Client: A methionine sits where a loop turns into a helix on my target, NrdI, the class Ib ribonucleoside-diphosphate reductase assembly flavoprotein from Bacteroidota. How does my 88-residue minibinder meet it?

The target: MQNWIYYDSKTGNVDRFVHKLEAKTGWTIRRINEDLAISEPGHLITFTTGKGEVPIVTDRFMQQNHAFIRTVSASGNKNWGQNYGRAADRVAALYKLPLLFKFELSGSMLDVQQYIDKIIEYHEYYEHQESNDYQKMDIA

The starting binder: DEPKHIIITIRFESDYTAKELFDLLVEAAKDKGYEVDRLKTSDPDLNWEFAFVSTEKGTVVLEIYQDGDSFVLILEFLSNPLLARLRQ

Predicted complex (target, then binder):
Amino acid sequence: MQNWIYYDSKTGNVDRFVHKLEAKTGWTIRRINEDLAISEPGHLITFTTGKGEVPIVTDRFMQQNHAFIRTVSASGNKNWGQNYGRAADRVAALYKLPLLFKFELSGSMLDVQQYIDKIIEYHEYYEHQESNDYQKMDIA
Amino acid sequence: DEPKHIIITIRFESDYTAKELFDLLVEAAKDKGYEVDRLKTSDPDLNWEFAFVSTEKGTVVLEIYQDGDSFVLILEFLSNPLLARLRQ
């Protein structure tokens, strides 16, 4: 299954994570910018500022493209305490999207595999929900 | 035989590139008889290197990148029981 991974990165952390992800999966990674308009549904990976704020590029990208984004994840730094990965929490709450995953800095290879597993689980969940909804409609 | 996950992170300064430093690490691993599978990066400006080192007890993931004036070297050990659990 092909997946689109849209990402924002400032210091290289998310950039390295998604390149490891691409190498393991062959999924499509795309660095976002303020003007990018997308047409392929996908998943967002962003980063968190030290104050727990959503990066400006991520914020503007989501204002334009949120209808195509299925899940939200973020890199953070656990030294920031309650602000760890908070950008993903804020984006997920604002657009009512699933918060999928948080990882520290550029992520371990274990983090990369866990992210892959969660994406697969997401797709299996929606396939199951679609089947149940269709079956209920047939009965009615 | 328990799943183990160990990460060692080393920060240091060097006049060498990430590739030069990483080449030394890869050669050291090969001299010890380990198989090294090196990830090919598409952007030479990243100054970033990544490889898998196969050992009898598990896989060591080697990663080096530049962060400002410093290099960050990461060694991540994933034991064979941990790797088997991840495949399931």
């Amino acid at each position: 299954m092909q997946n689109w991974i849209y990402y924002d990165s400032k210091t290289g952390n998310v950039d390295r994570f998604v390149h490891k992800l691409e190498a393991k999966t062959g999924w499509t990674i795309r660095r976002i910018n303020e003007d990018l308009a997308i047409s392929e549904p996908g998943h967002l990976i962003t980063f968190t500022t030290g104050k727990g704020e959503v990066p400006i590029v991520t914020d503007r990208f989501m204002q334009q493209n949120h209808a195509f984004i299925r899940t939200v994840s973020a890199s953070g730094n656990k030294n920031w305490g309650q602000n760890y990965g908070r950008a993903a929490d804020r984006v997920a709450a604002l657009y009512k999207l699933p918060l999928l995953f948080k990882f520290e800095l550029s992520g371990s290879m274990l983090d990369v595999q866990q992210y892959i597993d969660k994406i697969i689980e997401y797709h299996e969940y929606y396939e199951h929900q679609e089947s149940n909804d269709y079956q209920k409609m047939d009965i009615a | 035989d328990e799943p183990k996950h160990i990460i060692i992170t080393i920060r240091f300064e060097s006049d060498y590139t990430a590739k030069e430093l990483f080449d030394l690490l890869v050669e050291a691993a090969k001299d010890k008889g380990y198989e090294v599978d090196r990830l090919k990066t598409s952007d030479p400006d990243l100054n970033w290197e990544f490889a898998f080192v196969s050992t009898e007890k598990g896989t060591v993931v080697l990663e080096i990148y530049q962060d400002g004036d410093s290099f960050v070297l990461i060694l991540e050990f994933l034991s064979n029981p941990l790797l088997a659990r991840l495949r399931q």

Consultant: That is Met109, and the binder's sheet covers it with Phe50, Phe52, Val61 and Glu76. Binder Trp48, Glu63 and Tyr65 face another target helix, which carries Arg16, His19 and Lys20. None of these binders has been made or tested, so structures and binding effects alike are predictions. Each mutant is compared with the baseline, the best design so far.

Client: What is your best estimate: does E76A strengthen, weaken or preserve binding?

Consultant: Weakens it greatly, by this estimate. Binder Glu76 rests against target Ser108 and Met109 and hydrogen-bonds to the backbone of Met109 and Leu110. A carboxylate suits the exposed backbone NH groups at the start of a helix. Alanine cannot accept those bonds, which may be why the mutant has no reliable placement. The baseline stays.

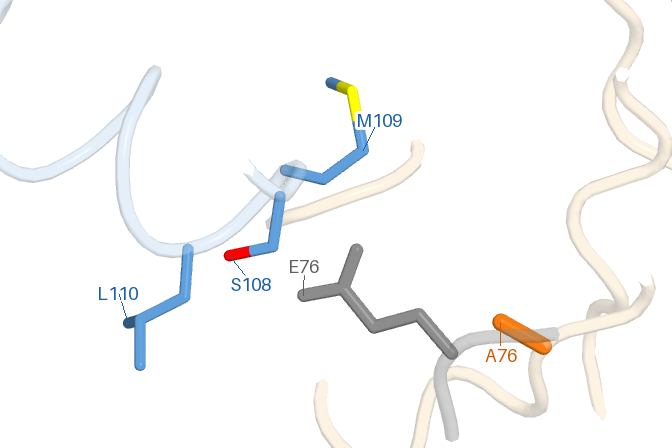
E76A beside target Ser108, Met109 and Leu110, with the old side chain gray, the new one orange and target residues blue. Each close-up shows one of several predicted models, with close polar atoms joined by dashes; some don't hold up in repeat predictions, and the text doesn't count them.

Client: Would E76K with L86F be a gain or a loss for binding?

Consultant: A large predicted loss, so neither is kept. Lysine brings positive charge to backbone groups that favor an acceptor, while phenylalanine enlarges a binder helix residue lying against target Leu110 and Gln113. No dependable complex emerges, and the two effects cannot be separated.

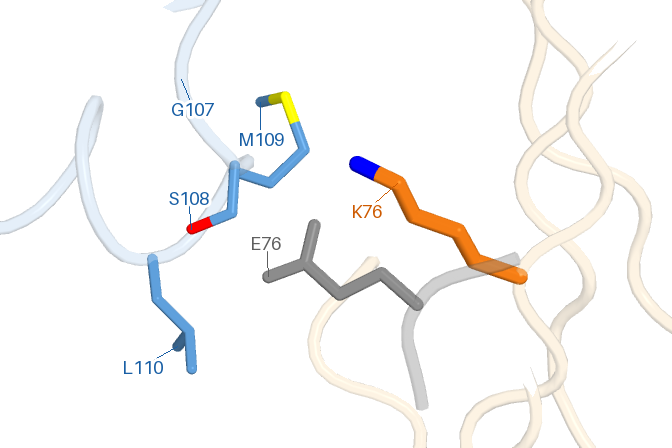
E76K with target Gly107, Ser108, Met109 and Leu110.

Client: Does L78M make this a better binder?

Consultant: No, it is predicted to be about the same. Binder Leu78 grazes target Leu110, whereas the flexible methionine settles against Met109. Binder Ser42 and Leu46 pick up target His19, but binder Glu63 loses its salt bridge to Arg16. These changes may offset each other, and leucine stays.

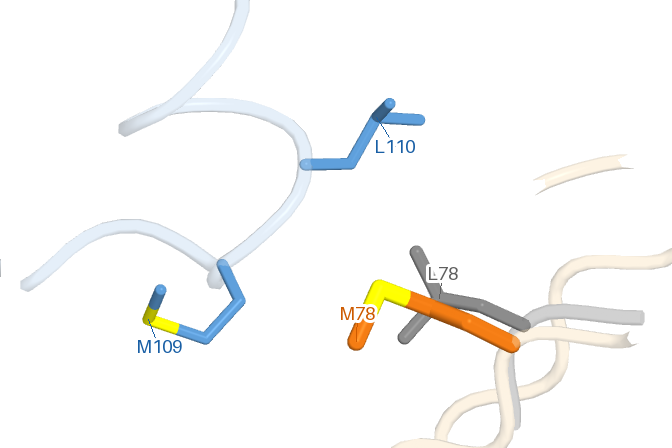
L78M with target Met109 and Leu110.

Client: Would you expect T41V to strengthen, weaken or preserve binding?

Consultant: Strengthen it, by this estimate, and Val41 enters the baseline. Thr41, in a binder loop, has no lasting target contact, and the similarly sized but nonpolar valine only brushes target His19. Binder Leu46 now meets target Asp15, while the salt bridge from binder Glu63 to Arg16 goes. The loop may sit better, since the direct contact explains little.

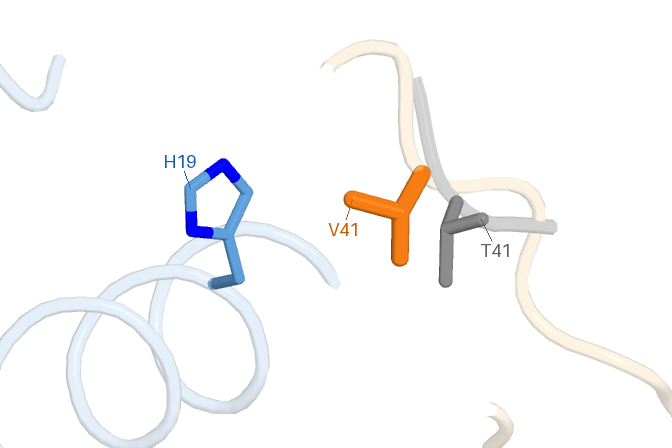
T41V with target His19.

Client: Is L86A a gain or a loss?

Consultant: Neither, as modelled, so Leu86 remains. Alanine gives up leucine's packing on target Leu110 and Gln113 and only skims Ala23 and Lys24. Binder Val61 loses target Met109, and Glu76 its bond to Leu110. However, binder Leu83 reaches target Gln113 and Arg85 gains a backbone hydrogen bond with Lys24, suggesting that the binder's helix compensates by resettling.

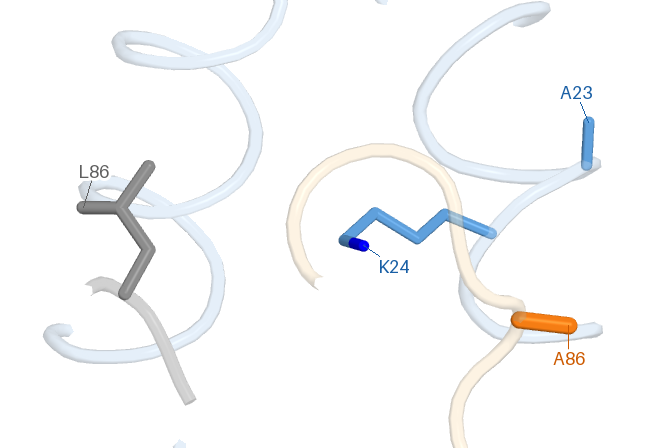
L86A with target Ala23 and Lys24, the old binder superimposed on the new pose.

Client: Does D43R improve the binder?

Consultant: Yes, it is predicted to, and Arg43 joins Val41 in the baseline. The loop aspartate has no stable partner on the target. Arginine, longer and positive, forms a salt bridge with target Asp15 and lies against His19, which binder Val41 now also packs against. These contacts seem to outweigh the like charge of nearby target Arg31.

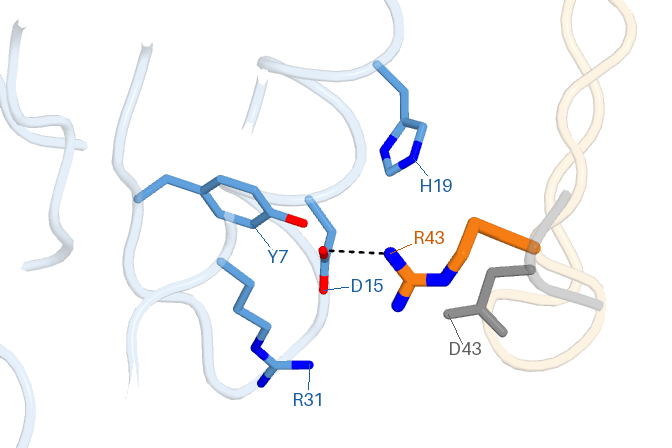
D43R with target Tyr7, Asp15, His19 and Arg31.

Client: What is your estimate for H5M with E76H: stronger, weaker or unchanged binding?

Consultant: Much weaker, by this estimate, and both are dropped. Binder His5 normally leans on target Leu110, beside the backbone that Glu76 holds. The mutant cannot be placed with confidence. Histidine probably substitutes poorly for the carboxylate, though H5M may contribute.

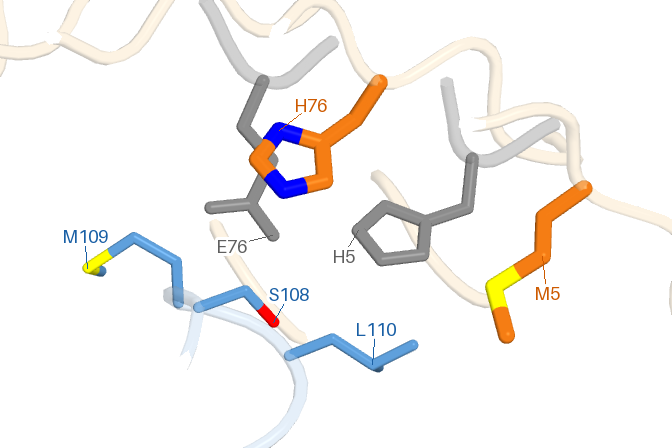
E76H and H5M with target Ser108, Met109 and Leu110.

Client: Would R38E be a gain or a loss?

Consultant: A large computed loss, so Arg38 stays. Neither side chain at this strand position keeps contact with the target, yet binder Val41 and Arg43 both lose target His19, and the salt bridge to Asp15 disappears. Reversing the charge may disturb the neighboring loop, but direct contacts offer no explanation.

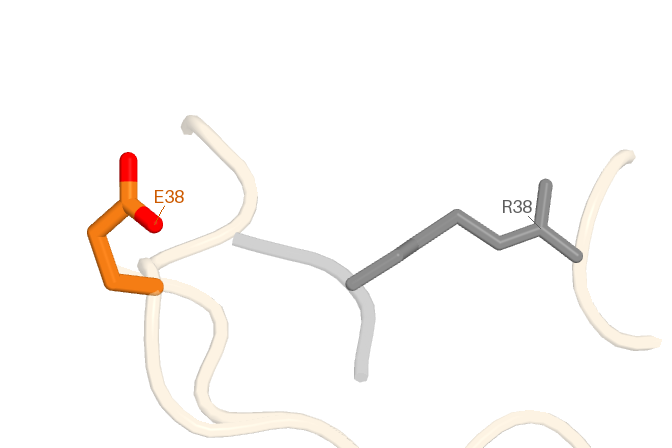
R38E, the old binder superimposed on the new pose, with no target residue near enough to draw.

Client: Do E76N and L78W together make a better binder?

Consultant: No, a far worse one in the prediction, and the baseline holds. Asparagine is shorter than glutamate and neutral, so it may miss the backbone of target Met109 and Leu110. Tryptophan could crowd the same spot, where binder Leu78 fits with little contact. Without a trustworthy bound structure, both remain guesses.

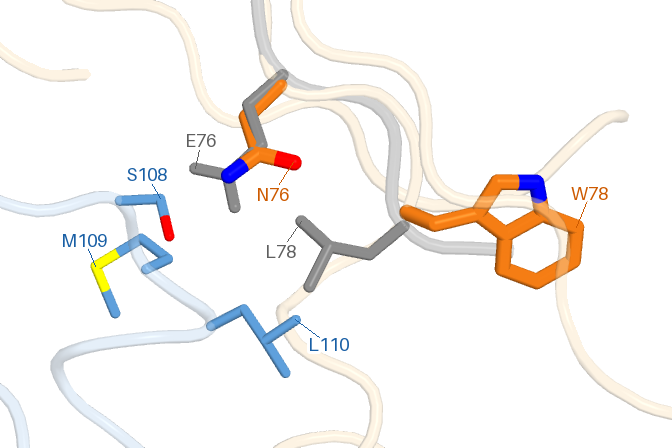
E76N and L78W overlaid on the earlier design's pose, with target Ser108, Met109 and Leu110.

Client: Could you estimate whether A18V with F50A strengthens, weakens or preserves binding?

Consultant: Strengthens, by this estimate, and both swaps carry forward. Position 18, in the binder's first helix, has no persistent target contact either way. Ala50 gives up the ring's packing on target Lys20 and Met109. In exchange, binder Leu39 reaches target Lys20, Phe52 reaches Lys24, and Arg43 hydrogen-bonds to Tyr7. Removing bulk may let the neighbors settle closer, but neither swap can be credited alone.

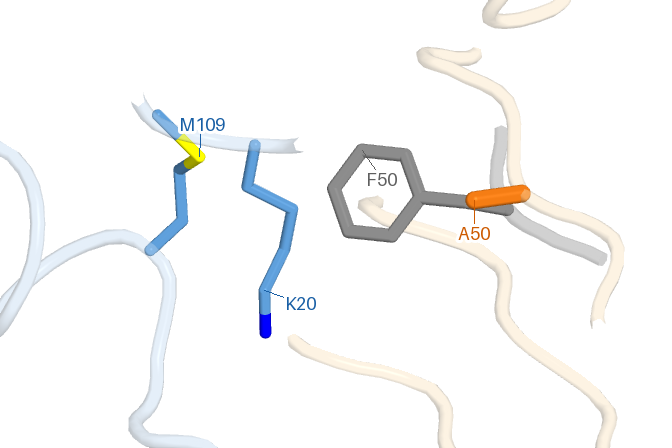
F50A with target Lys20 and Met109.

Client: Is R43E with W48Y a gain or a loss?

Consultant: A heavy predicted loss, so neither is adopted. Glutamate would face target Asp15 with a like charge, where binder Arg43 has a salt bridge and a bond to Tyr7. Tyrosine offers less surface than Trp48 spreads over target Arg16, His19 and Lys20. Either could explain why no convincing complex appears.

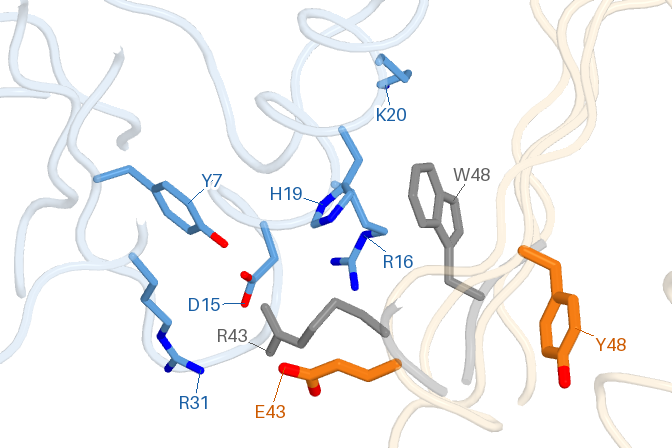
R43E and W48Y overlaid on the earlier design's pose, with target Tyr7, Asp15, Arg16, His19, Lys20 and Arg31.

Client: Does W48R alone make this a better binder?

Consultant: No, it is expected to be far worse, and Trp48 stays. From the binder's sheet, its broad ring lies against target His19 and the long side chains of Arg16 and Lys20. Arginine removes that ring and adds positive charge to a basic patch, a plausible reason the mutant finds no clear way to bind.

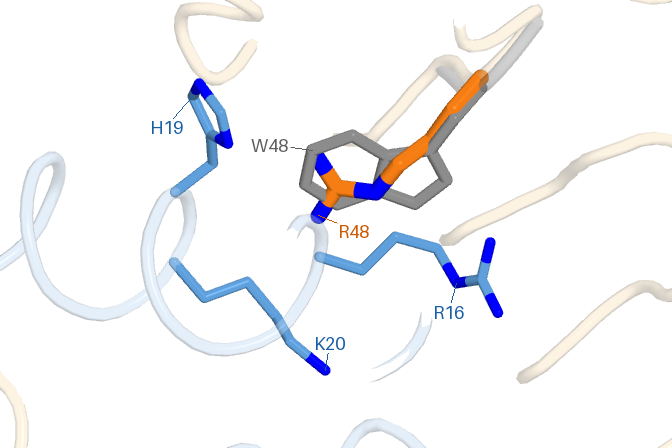
W48R overlaid on the earlier design's pose, with target Arg16, His19 and Lys20.

Client: Would L39D with E76Y strengthen, weaken or preserve binding?

Consultant: Weaken it sharply, by this estimate, so both are discarded. Binder Leu39 packs from its loop against target Lys20 and Ala23, while aspartate merely grazes Met109. Tyr76 touches target Ser108 and Leu110 but lacks glutamate's backbone bonds. The binder shifts, parting its His5 from target Leu110, Val41 from His19 and Arg43 from Tyr7. Both swaps may share the blame.

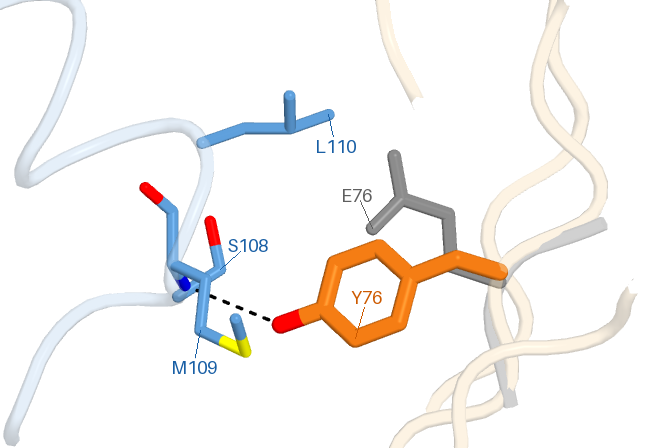
E76Y with target Ser108, Met109 and Leu110, the old binder superimposed on the new pose.

Client: Would E35T with L39V be a gain or a loss?

Consultant: Neither one, as predicted, leaving the baseline unchanged. Binder strand position 35 has no regular target partner before or after. Val39 keeps target Ala23 and trades Lys20 for His19. Binder Ser42 gains hydrogen bonds to His19, and Arg43 packs against target Asp15 but loses Tyr7, while binder Phe52 loses Lys24. A smaller nonpolar residue appears tolerable here.

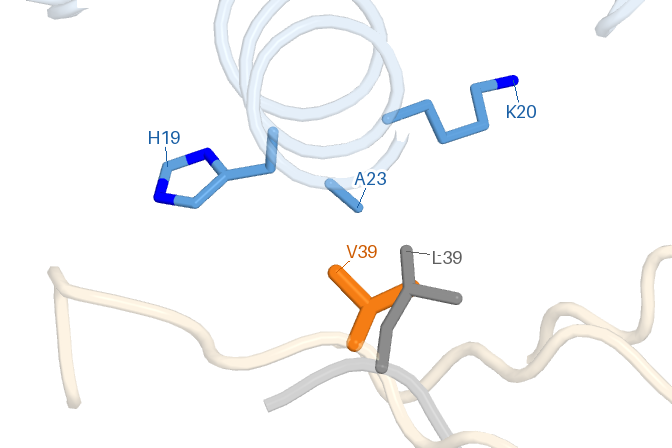
L39V with target His19, Lys20 and Ala23.

Client: Is the binder better with Y65F?

Consultant: No, its modelled binding is much the same, and Tyr65 stays. Both rings lie against target Arg16 from the binder's sheet, so the hydroxyl seems dispensable. Binder Phe52 adds contact with target Ala23 without evident benefit.

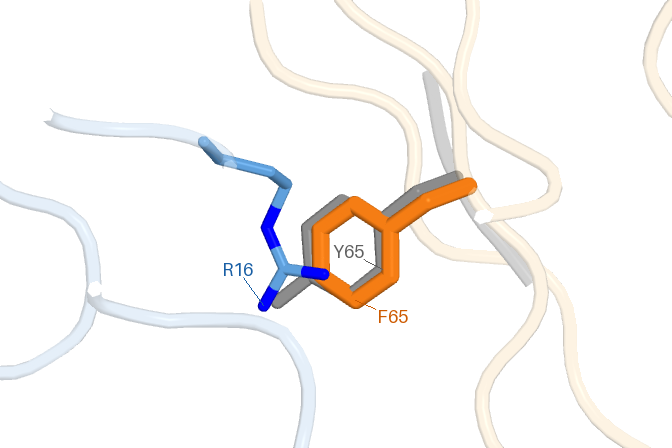
Y65F with target Arg16.

Client: By your estimate, does Q66R strengthen, weaken or preserve binding?

Consultant: Preserves it, by this estimate, and Gln66 is retained. Neither residue engages the target steadily. Neighboring side chains on a strand usually point opposite ways, so this one probably faces away while binder Tyr65 faces the target.

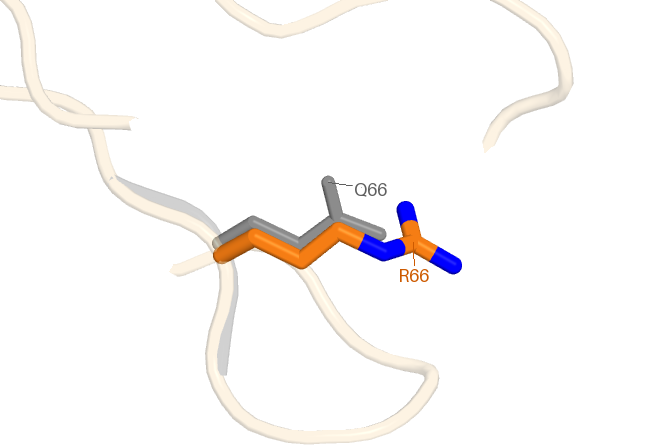
Q66R, with no target residue near enough to draw.

Client: Is D1E a gain or a loss?

Consultant: Neither, according to the prediction, so Asp1 stays. The swap lengthens the binder's first side chain and keeps its charge, and neither version has a lasting target contact.

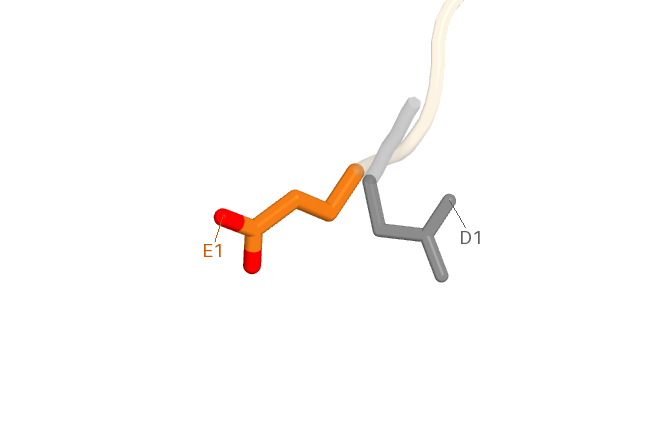
D1E, with no target residue close enough to show.

Client: Does L78M make a better binder on the current baseline?

Consultant: No, it is again predicted to be no different, and is left out. Binder Leu78 lightly touches target Met109 and Leu110, while methionine packs more fully against Met109. Extra contact there apparently adds little.

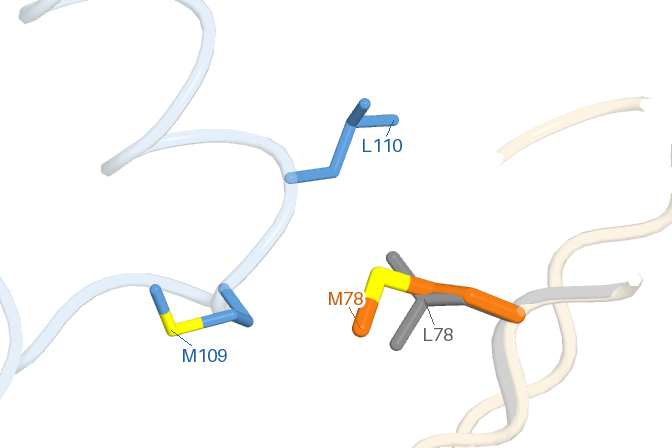
L78M on the current baseline, with target Met109 and Leu110.

Client: Which design comes out best overall?

Consultant: The one carrying A18V, T41V, D43R and F50A. It is predicted to bind far better than the start, with a confidently modelled interface.

Its sequence: DEPKHIIITIRFESDYTVKELFDLLVEAAKDKGYEVDRLKVSRPDLNWEAAFVSTEKGTVVLEIYQDGDSFVLILEFLSNPLLARLRQ

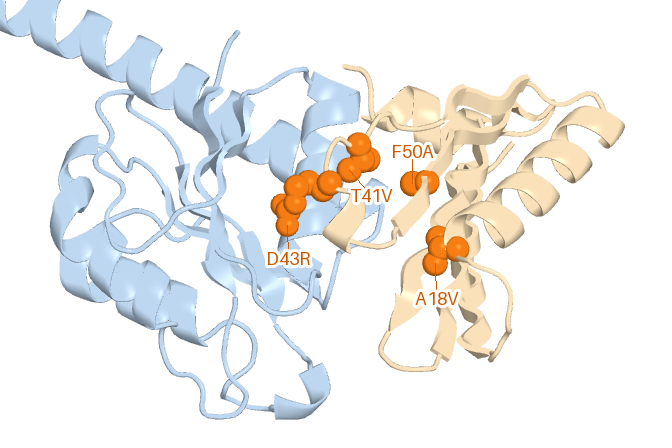
The whole final complex, with the target pale blue, the binder pale orange and side chains that differ from the start as orange spheres.

Client: What does this target want from a binder?

Consultant: The predictions favor glutamate at binder position 76, accepting hydrogen bonds from the backbone of target Met109 and Leu110. Every mutant replacing it fares far worse, although only alanine isolates the effect. They also favor tryptophan at 48 across target Arg16, His19 and Lys20, and a loop with Val41 against His19 and Arg43 paired with target Asp15.

Around these, the favored design has a nonpolar residue at 39 by target Ala23, an aromatic ring at 65 on Arg16, and binder Phe52 and Val61 over Met109. More packing is not automatically better: Met78 brings no predicted gain, and the small Ala50 does well alongside Val18.

The predictions argue against removing the carboxylate at 76, putting arginine at 48 opposite the basic patch, or leaving an acid at 43 near target Asp15. They also disfavor reversing the charge of binder Arg38, which may support the binding loop without itself holding the target.